Target, a PqqD family protein from a Candidatus Aenigmatarchaeota archaeon: MENEFLMKRPLKASSLKVIEYIGGLYATFDGERYWRLEKWAWEILKLCDGKKSVAEIARIIAEDVQMSFEETIKGLKPILEEFEKAGFIKYV

Starting minibinder: MELLRRLLRMMSPAMRRLFDRVLRAFRRNGPPPAIQRAAEPPPEEDPNAREVGADDEDADEDAGVNRFVGFYIYVVLYEIYNLLNQ

Modelled complex:
Amino acid sequence: MENEFLMKRPLKASSLKVIEYIGGLYATFDGERYWRLEKWAWEILKLCDGKKSVAEIARIIAEDVQMSFEETIKGLKPILEEFEKAGFIKYV
Amino acid sequence: MELLRRLLRMMSPAMRRLFDRVLRAFRRNGPPPAIQRAAEPPPEEDPNAREVGADDEDADEDAGVNRFVGFYIYVVLYEIYNLLNQ
Repeated sequence: MENEFLMKRPLKASSLKVIEYIGGLYATFDGERYWRLEKWAWEILKLCDGKKSVAEIARIIAEDVQMSFEETIKGLKPILEEFEKAGFIKYV
Repeated sequence: MELLRRLLRMMSPAMRRLFDRVLRAFRRNGPPPAIQRAAEPPPEEDPNAREVGADDEDADEDAGVNRFVGFYIYVVLYEIYNLLNQ
């Protein structure tokens, strides 16, 4: 497990708009292209405030669902990679 | 395997049927993404639509469901996928 990843601080893009509809959550930068966003993914994205490290985010999640820290990190990494690829987060 | 055992103990029959459908799709397509490009924009005039913020408090607690239970399920599916591809 890479210690450098654990120390990074993801920050949700301020330009990202997240809108709740009856059919679920959608995210957009420009009101023309949209992504469907799972509720649990939005909860993780809300933790990406540029202040919490990946390790701190993982500890919050692990305590909430009673998972080990290691299992939480393994699951969190691909999710944060998806967020970064879509431009939803950057690391500060 | 501990996460899977815990999940199986928690599931109602309806949740189990949904899990089985998702697992079959997962075997065919790999892990589902946390975000998916939407094929159609959401309805613009949904009167219940509202923008949510990072400090928005979600007081709607559906049967006390933990806000990260979907993440737990995602991790379980990922573990199953890895085992099936050994």

All structures and effects on binding were computed, not measured.

## Variant 1

P43S + D58S left predicted affinity about equal to that of the starting design, the initial reference. Of these two binder loop positions, Pro43 had rested against target Tyr21, which serine only grazed, while neither Asp58 nor Ser58 engaged the target steadily. The proline contact appeared dispensable.

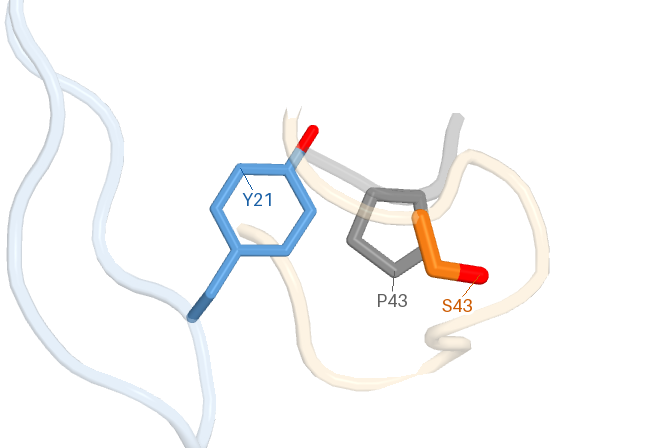
P43S beside target Tyr21, with the old side chain gray, the new one orange and the target blue. Here and below, any dashes link polar atoms that lie close in one sampled model; only those that persist from model to model count as bonds in the text.

## Variant 2

Y78Q had no appreciable effect on predicted binding. Tyr78, in the binder's fourth helix, had lain against target Pro78, whereas glutamine made no lasting contact. Aromatic rings often stack favorably on proline, but this pair seemed to contribute little.

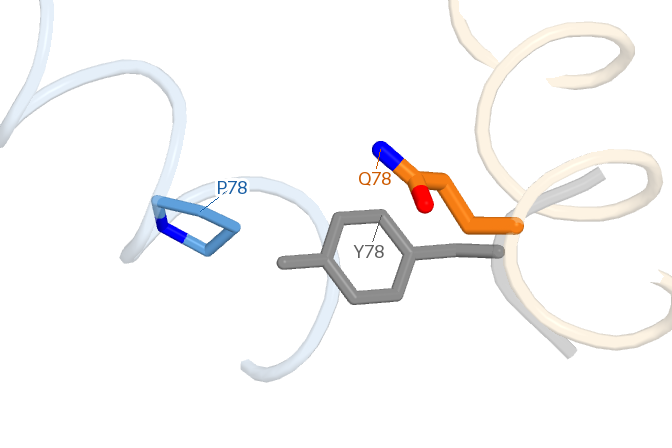
Y78Q near target Pro78.

## Variant 3

With D58V, predicted affinity was much higher. The binder's loop aspartate had lacked a stable partner, but valine settled against target Glu20, Leu25 and Lys39. Elsewhere, binder Pro32 gained contacts with target Pro78, Ile79 and Glu82, and binder Ile35 lost a backbone hydrogen bond to that glutamate.

Valine probably suited the nonpolar surface formed by the leucine and the methylene groups of its charged neighbors. Removing the charge seemed insufficient, since serine had brought no gain in variant 1. This design became the reference.

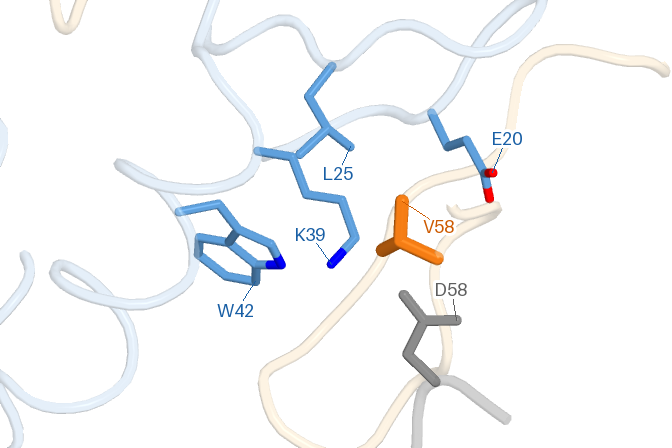
D58V among target Glu20, Leu25, Lys39 and Trp42, with the old binder superimposed on the new pose.

## Variant 4

P33A was predicted to impair binding. Pro33, in the binder's third helix, had leaned on target Trp40, whereas alanine only brushed target Glu82. Binder Pro32 also lost contact with target Ile79, suggesting that removing the ring loosened the surrounding packing.

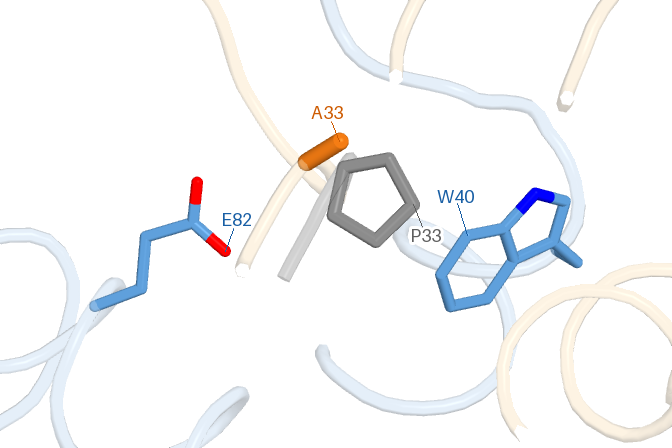
P33A with target Trp40 and Glu82.

## Variant 5

P32Q + P33A gave higher predicted affinity. In the binder's third helix, Gln32 kept the contact with target Glu82 but gave up Pro78 and Ile79, and Ala33 touched the target only lightly. Binder Ile35 reached target Leu37 and recovered its backbone hydrogen bond to Glu82.

Because P33A alone had been unfavorable, the glutamine evidently made the difference in this background, perhaps because a segment freed of both prolines could seat itself differently. Both replacements entered the reference.

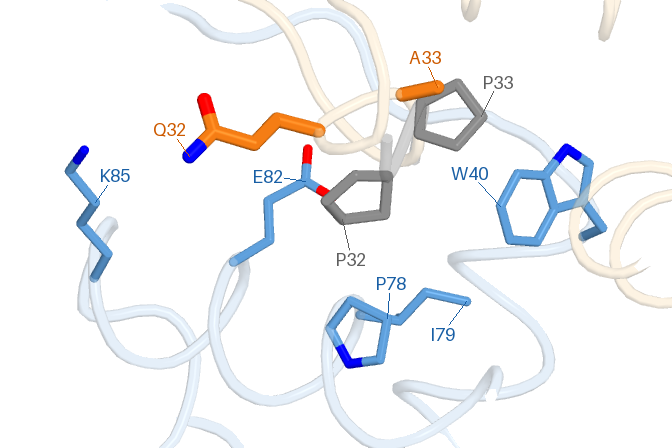
P32Q + P33A near target Trp40, Pro78, Ile79, Glu82 and Lys85.

## Variant 6

Q36F was predicted to improve binding. Gln36, in the binder's strand, had offered only a backbone hydrogen bond to target Arg36. Phenylalanine nestled among target Trp35, Leu37, Glu82, Phe83, Ala86 and Phe88, a largely hydrophobic pocket well suited to an aromatic ring.

The backbone pairing shifted by one residue: binder Arg37 now paired with target Arg36, and binder Ile35 took over from Ala34 opposite target Glu38. The ring thus occupied roughly the former site of Ile35 and probably filled it better. Q36F was carried forward into the reference.

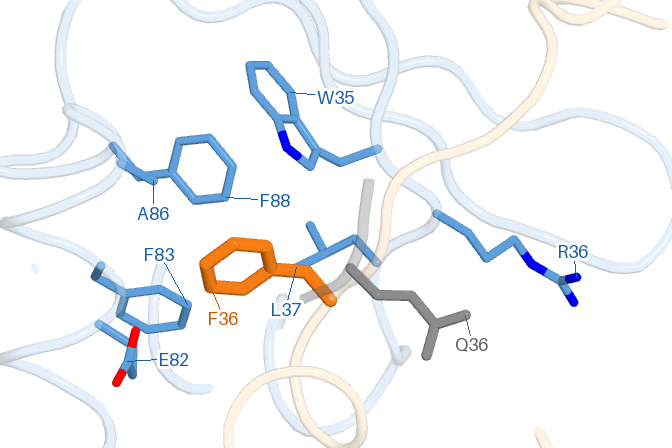
Q36F with target Trp35, Arg36, Leu37, Glu82, Phe83, Ala86 and Phe88.

## Variant 7

Predicted affinity was essentially unchanged by R37Q. Glutamine preserved the binder strand's backbone bond to target Arg36, but lost the side-chain contact with it and a salt bridge to target Glu38. Relief of repulsion between the two arginines may have offset these losses.

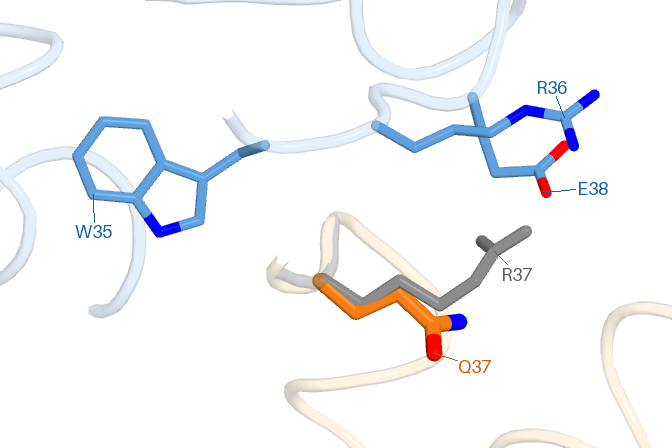
R37Q beside target Trp35, Arg36 and Glu38.

## Variant 8

R37M was predicted to bind about as well as the reference. Like glutamine, methionine retained only the backbone bond to target Arg36, suggesting that this strand position worked mainly through its main chain.

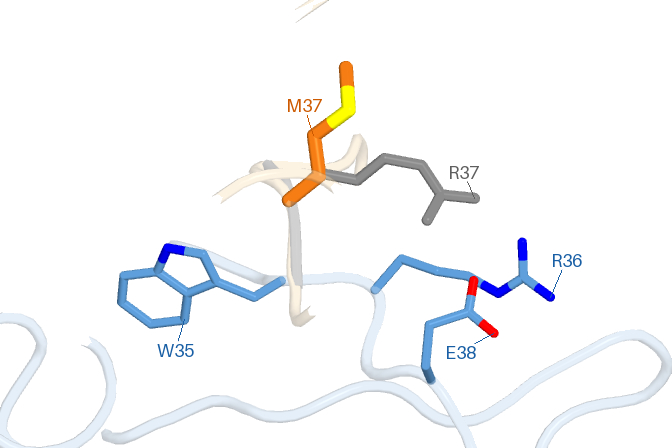
R37M beside target Trp35, Arg36 and Glu38.

## Variant 9

A59E made little difference to predicted affinity. This binder loop residue bonded to target Glu20 through its backbone, which glutamate could do as readily as alanine. Binder Val58 lost contact with target Lys39 at no evident cost.

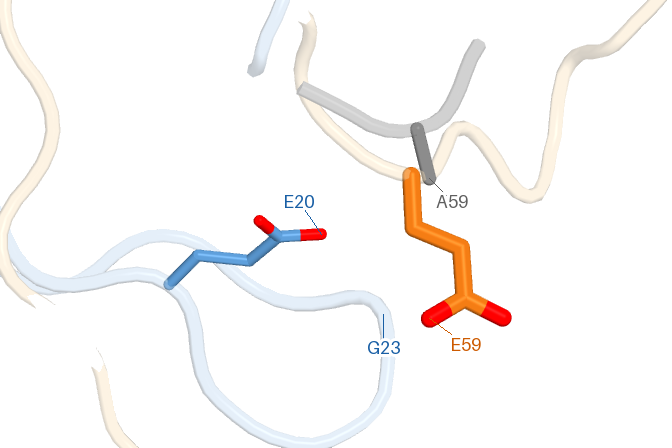
A59E near target Glu20 and Gly23.

## Variant 10

For F36Q + N66P, predicted affinity was lower. Glutamine withdrew the binder's ring from the hydrophobic pocket and restored the earlier strand pairing. In the binder loop, proline, which has no hydrogen-bond donor, lost the bonds Asn66 had made to target Asp64. Variant 6 suggested that the reversion could explain the decline, leaving the proline's share unresolved.

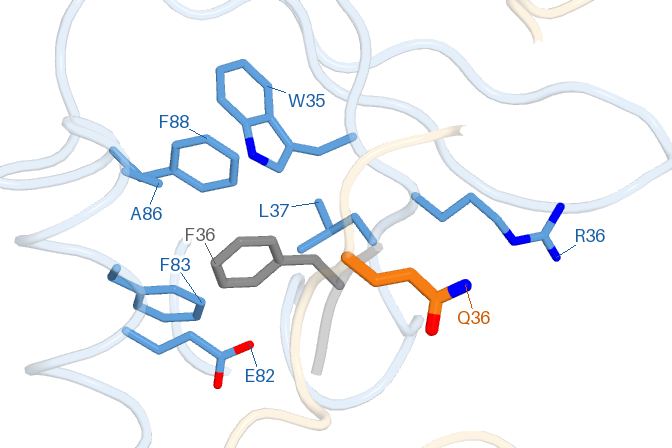
F36Q with target Trp35, Arg36, Leu37, Glu82, Phe83, Ala86 and Phe88.

## Variant 11

F36Q + F68L was predicted to impair binding. Besides the loss of binder Phe36 from its pocket, the smaller leucine at loop position 68 kept target Glu43 and Asp64 but no longer reached the hydrophobic Ile44, Leu47 and Ile61. That shallower fit may have added to the penalty, although it was not tested alone.

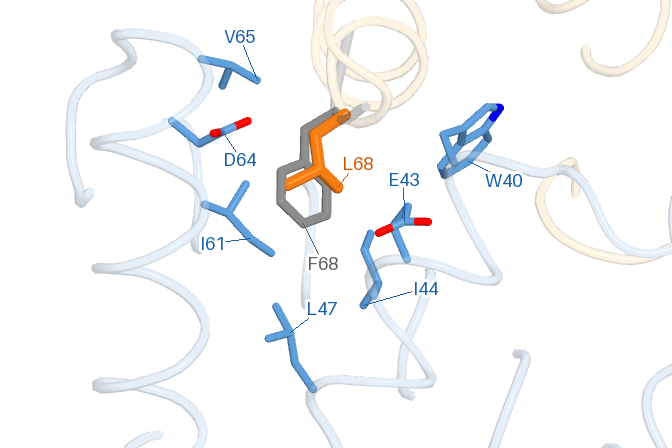
F68L among target Trp40, Glu43, Ile44, Leu47, Ile61, Asp64 and Val65.

## Variant 12

With D60E, predicted affinity stayed near that of the reference. The longer loop side chain lost the salt bridge from binder Asp60 to target Lys39. A new backbone hydrogen bond from binder Ala59 to the same lysine may have compensated.

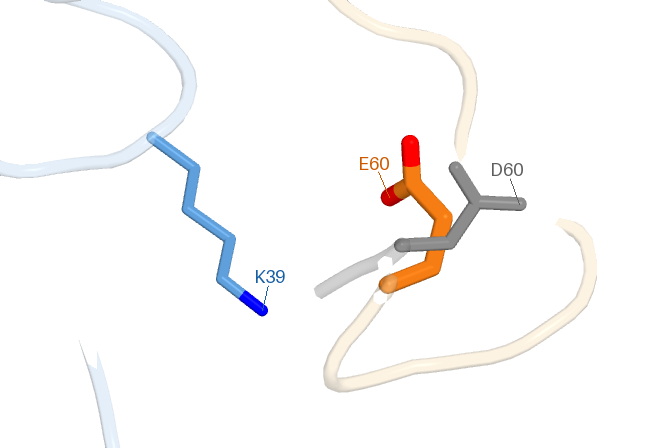
D60E beside target Lys39.

## Variant 13

A34N gave much lower predicted affinity. At this position in the binder's third helix, alanine and asparagine both merely skimmed target Glu38 and Trp40, so the contacts did not explain the drop. The larger, polar residue, which favors helices less, may have disturbed the local backbone.

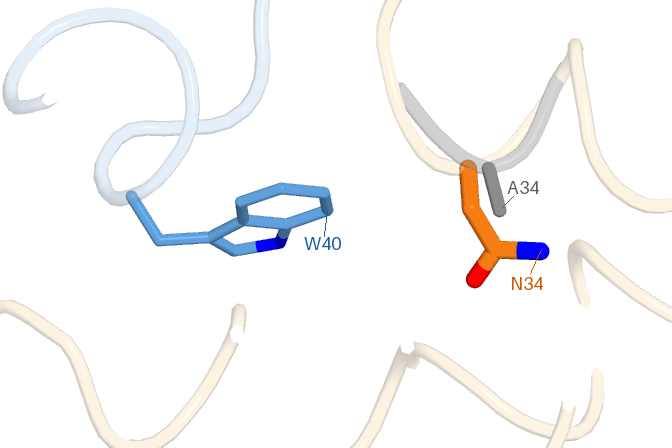
A34N near target Trp40.

## Variant 14

L18A + E51Q lowered predicted affinity. In the binder's second helix, alanine lost the light contacts of Leu18 with target Glu38 and Trp40, and binder Arg21 lost its salt bridge to Glu38. Binder loop residue 51 stayed against target Lys17 but no longer carried a complementary charge. Either replacement could have been responsible.

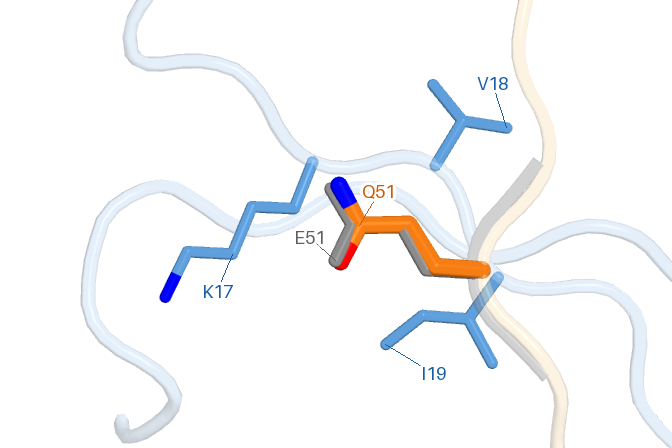
E51Q with target Lys17, Val18 and Ile19.

## Variant 15

V58M + F68M was predicted to weaken binding. In the binder's loop, Met58 retained target Glu20 and Leu25 but not Lys39, while Met68 retained the phenylalanine's partners except target Leu47. Flexible methionines may have fitted less snugly than the branched and aromatic residues. Their effects were not separated, and both lost contacts had also disappeared in neutral variants.

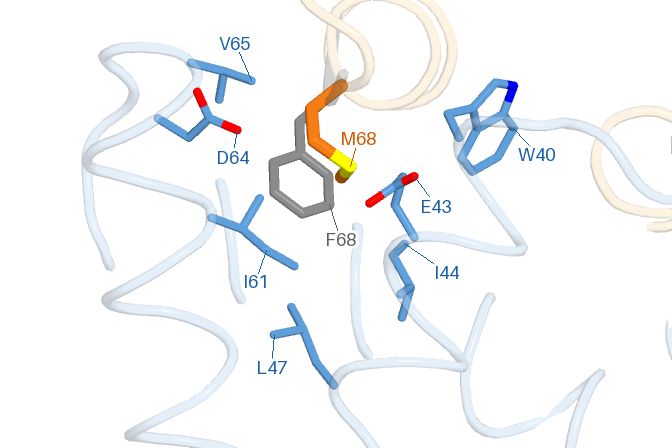
F68M among target Trp40, Glu43, Ile44, Leu47, Ile61, Asp64 and Val65.

## Variant 16

After I35V + G70A, predicted affinity was lower. Binder Val35 kept the backbone bond to target Glu38 and contacts with Ile79 and Phe83, but exchanged target Glu82 for Trp40. Ala70, in the binder's fourth helix, pressed on the same tryptophan, which glycine had scarcely reached. Reduced bulk at position 35 and crowding at position 70 were both plausible causes.

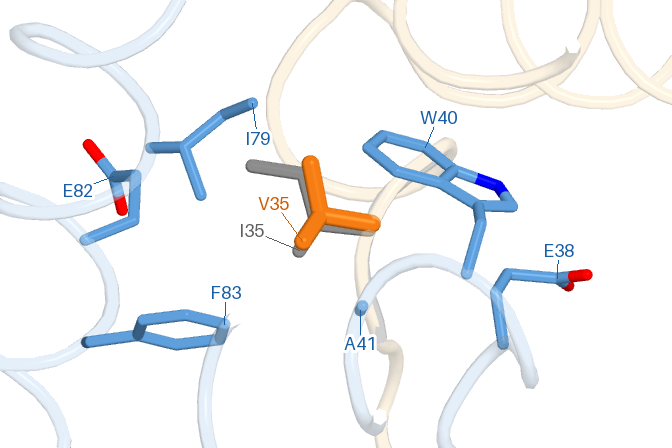
I35V with target Glu38, Trp40, Ala41, Ile79, Glu82 and Phe83.

## Variant 17

P41A was neutral for predicted binding. Alanine lay against target Tyr34 as proline had, suggesting that a small nonpolar side chain sufficed at this binder loop position.

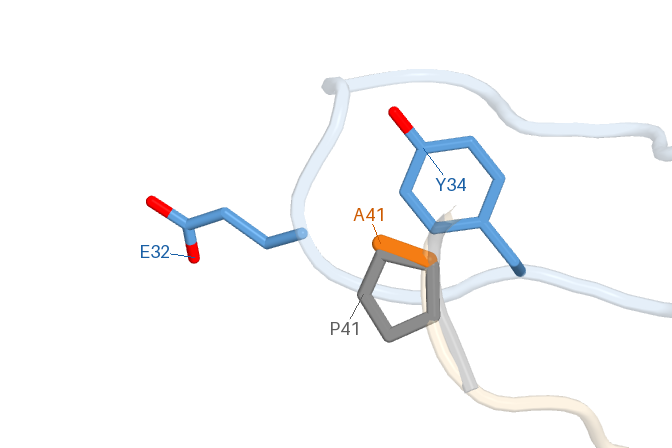
P41A near target Glu32 and Tyr34.

## Variant 18

A49I left predicted affinity about the same. The larger loop residue kept target Tyr21 and added Ile19, but binder Arg50 and Val58 lost their packing against target Glu20. The gains and losses may have cancelled.

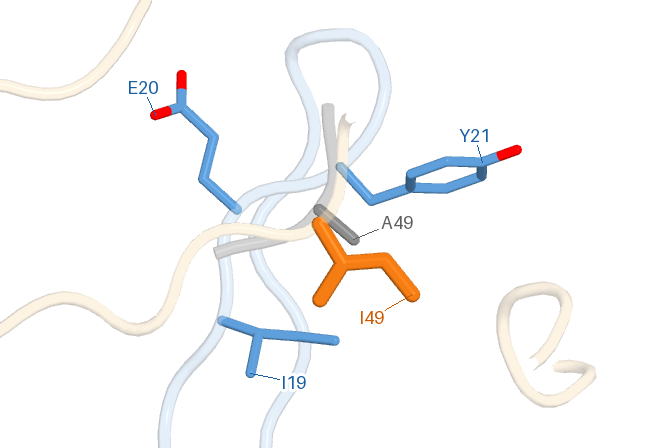
A49I beside target Ile19, Glu20 and Tyr21.

## Final design and interface preferences

The best design was variant 6, which carried P32Q + P33A + Q36F + D58V and had much higher predicted affinity than the start.

Final sequence: MELLRRLLRMMSPAMRRLFDRVLRAFRRNGPQAAIFRAAEPPPEEDPNAREVGADDEVADEDAGVNRFVGFYIYVVLYEIYNLLNQ

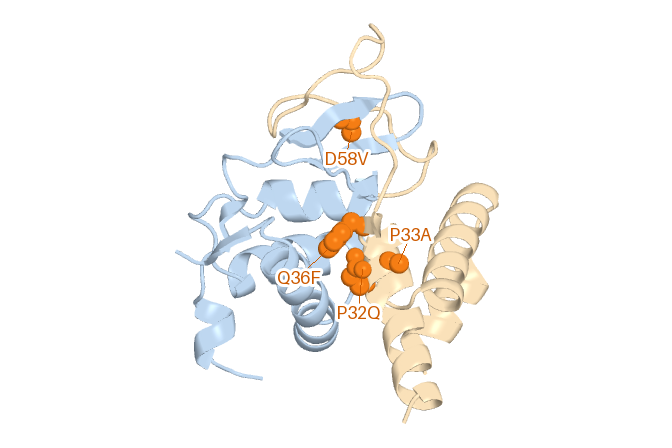
The final complex, with the target pale blue, the binder pale orange and side chains differing from the start as orange spheres.

The predictions favored hydrophobic side chains matched to the target's nonpolar patches. The clearest cases were valine at binder position 58, against target Leu25, and phenylalanine at position 36, in the pocket around target Trp35, Phe83 and Phe88. Binder Gln32 with Ala33 was preferred to the two prolines. The modelled interface also rested on binder Ile35 against target Ile79 and Phe83, and on binder Phe68 and Phe71 against target Ile44 and Ile61, although none of these was varied alone. Backbone pairing through binder residues 35, 37, 39, 50 and 52 extended the interface.

Binder positions 37, 41, 43, 49, 59, 60 and 78 tolerated the replacements tried, without gain. The predictions argued against asparagine at 34, glutamine at 36 and alanine at 33 while Pro32 remained. Less certainly, since the evidence came from paired replacements, they favored keeping binder Leu18, Ile35, Glu51, Asn66, Phe68 and Gly70, and avoiding methionine at 58.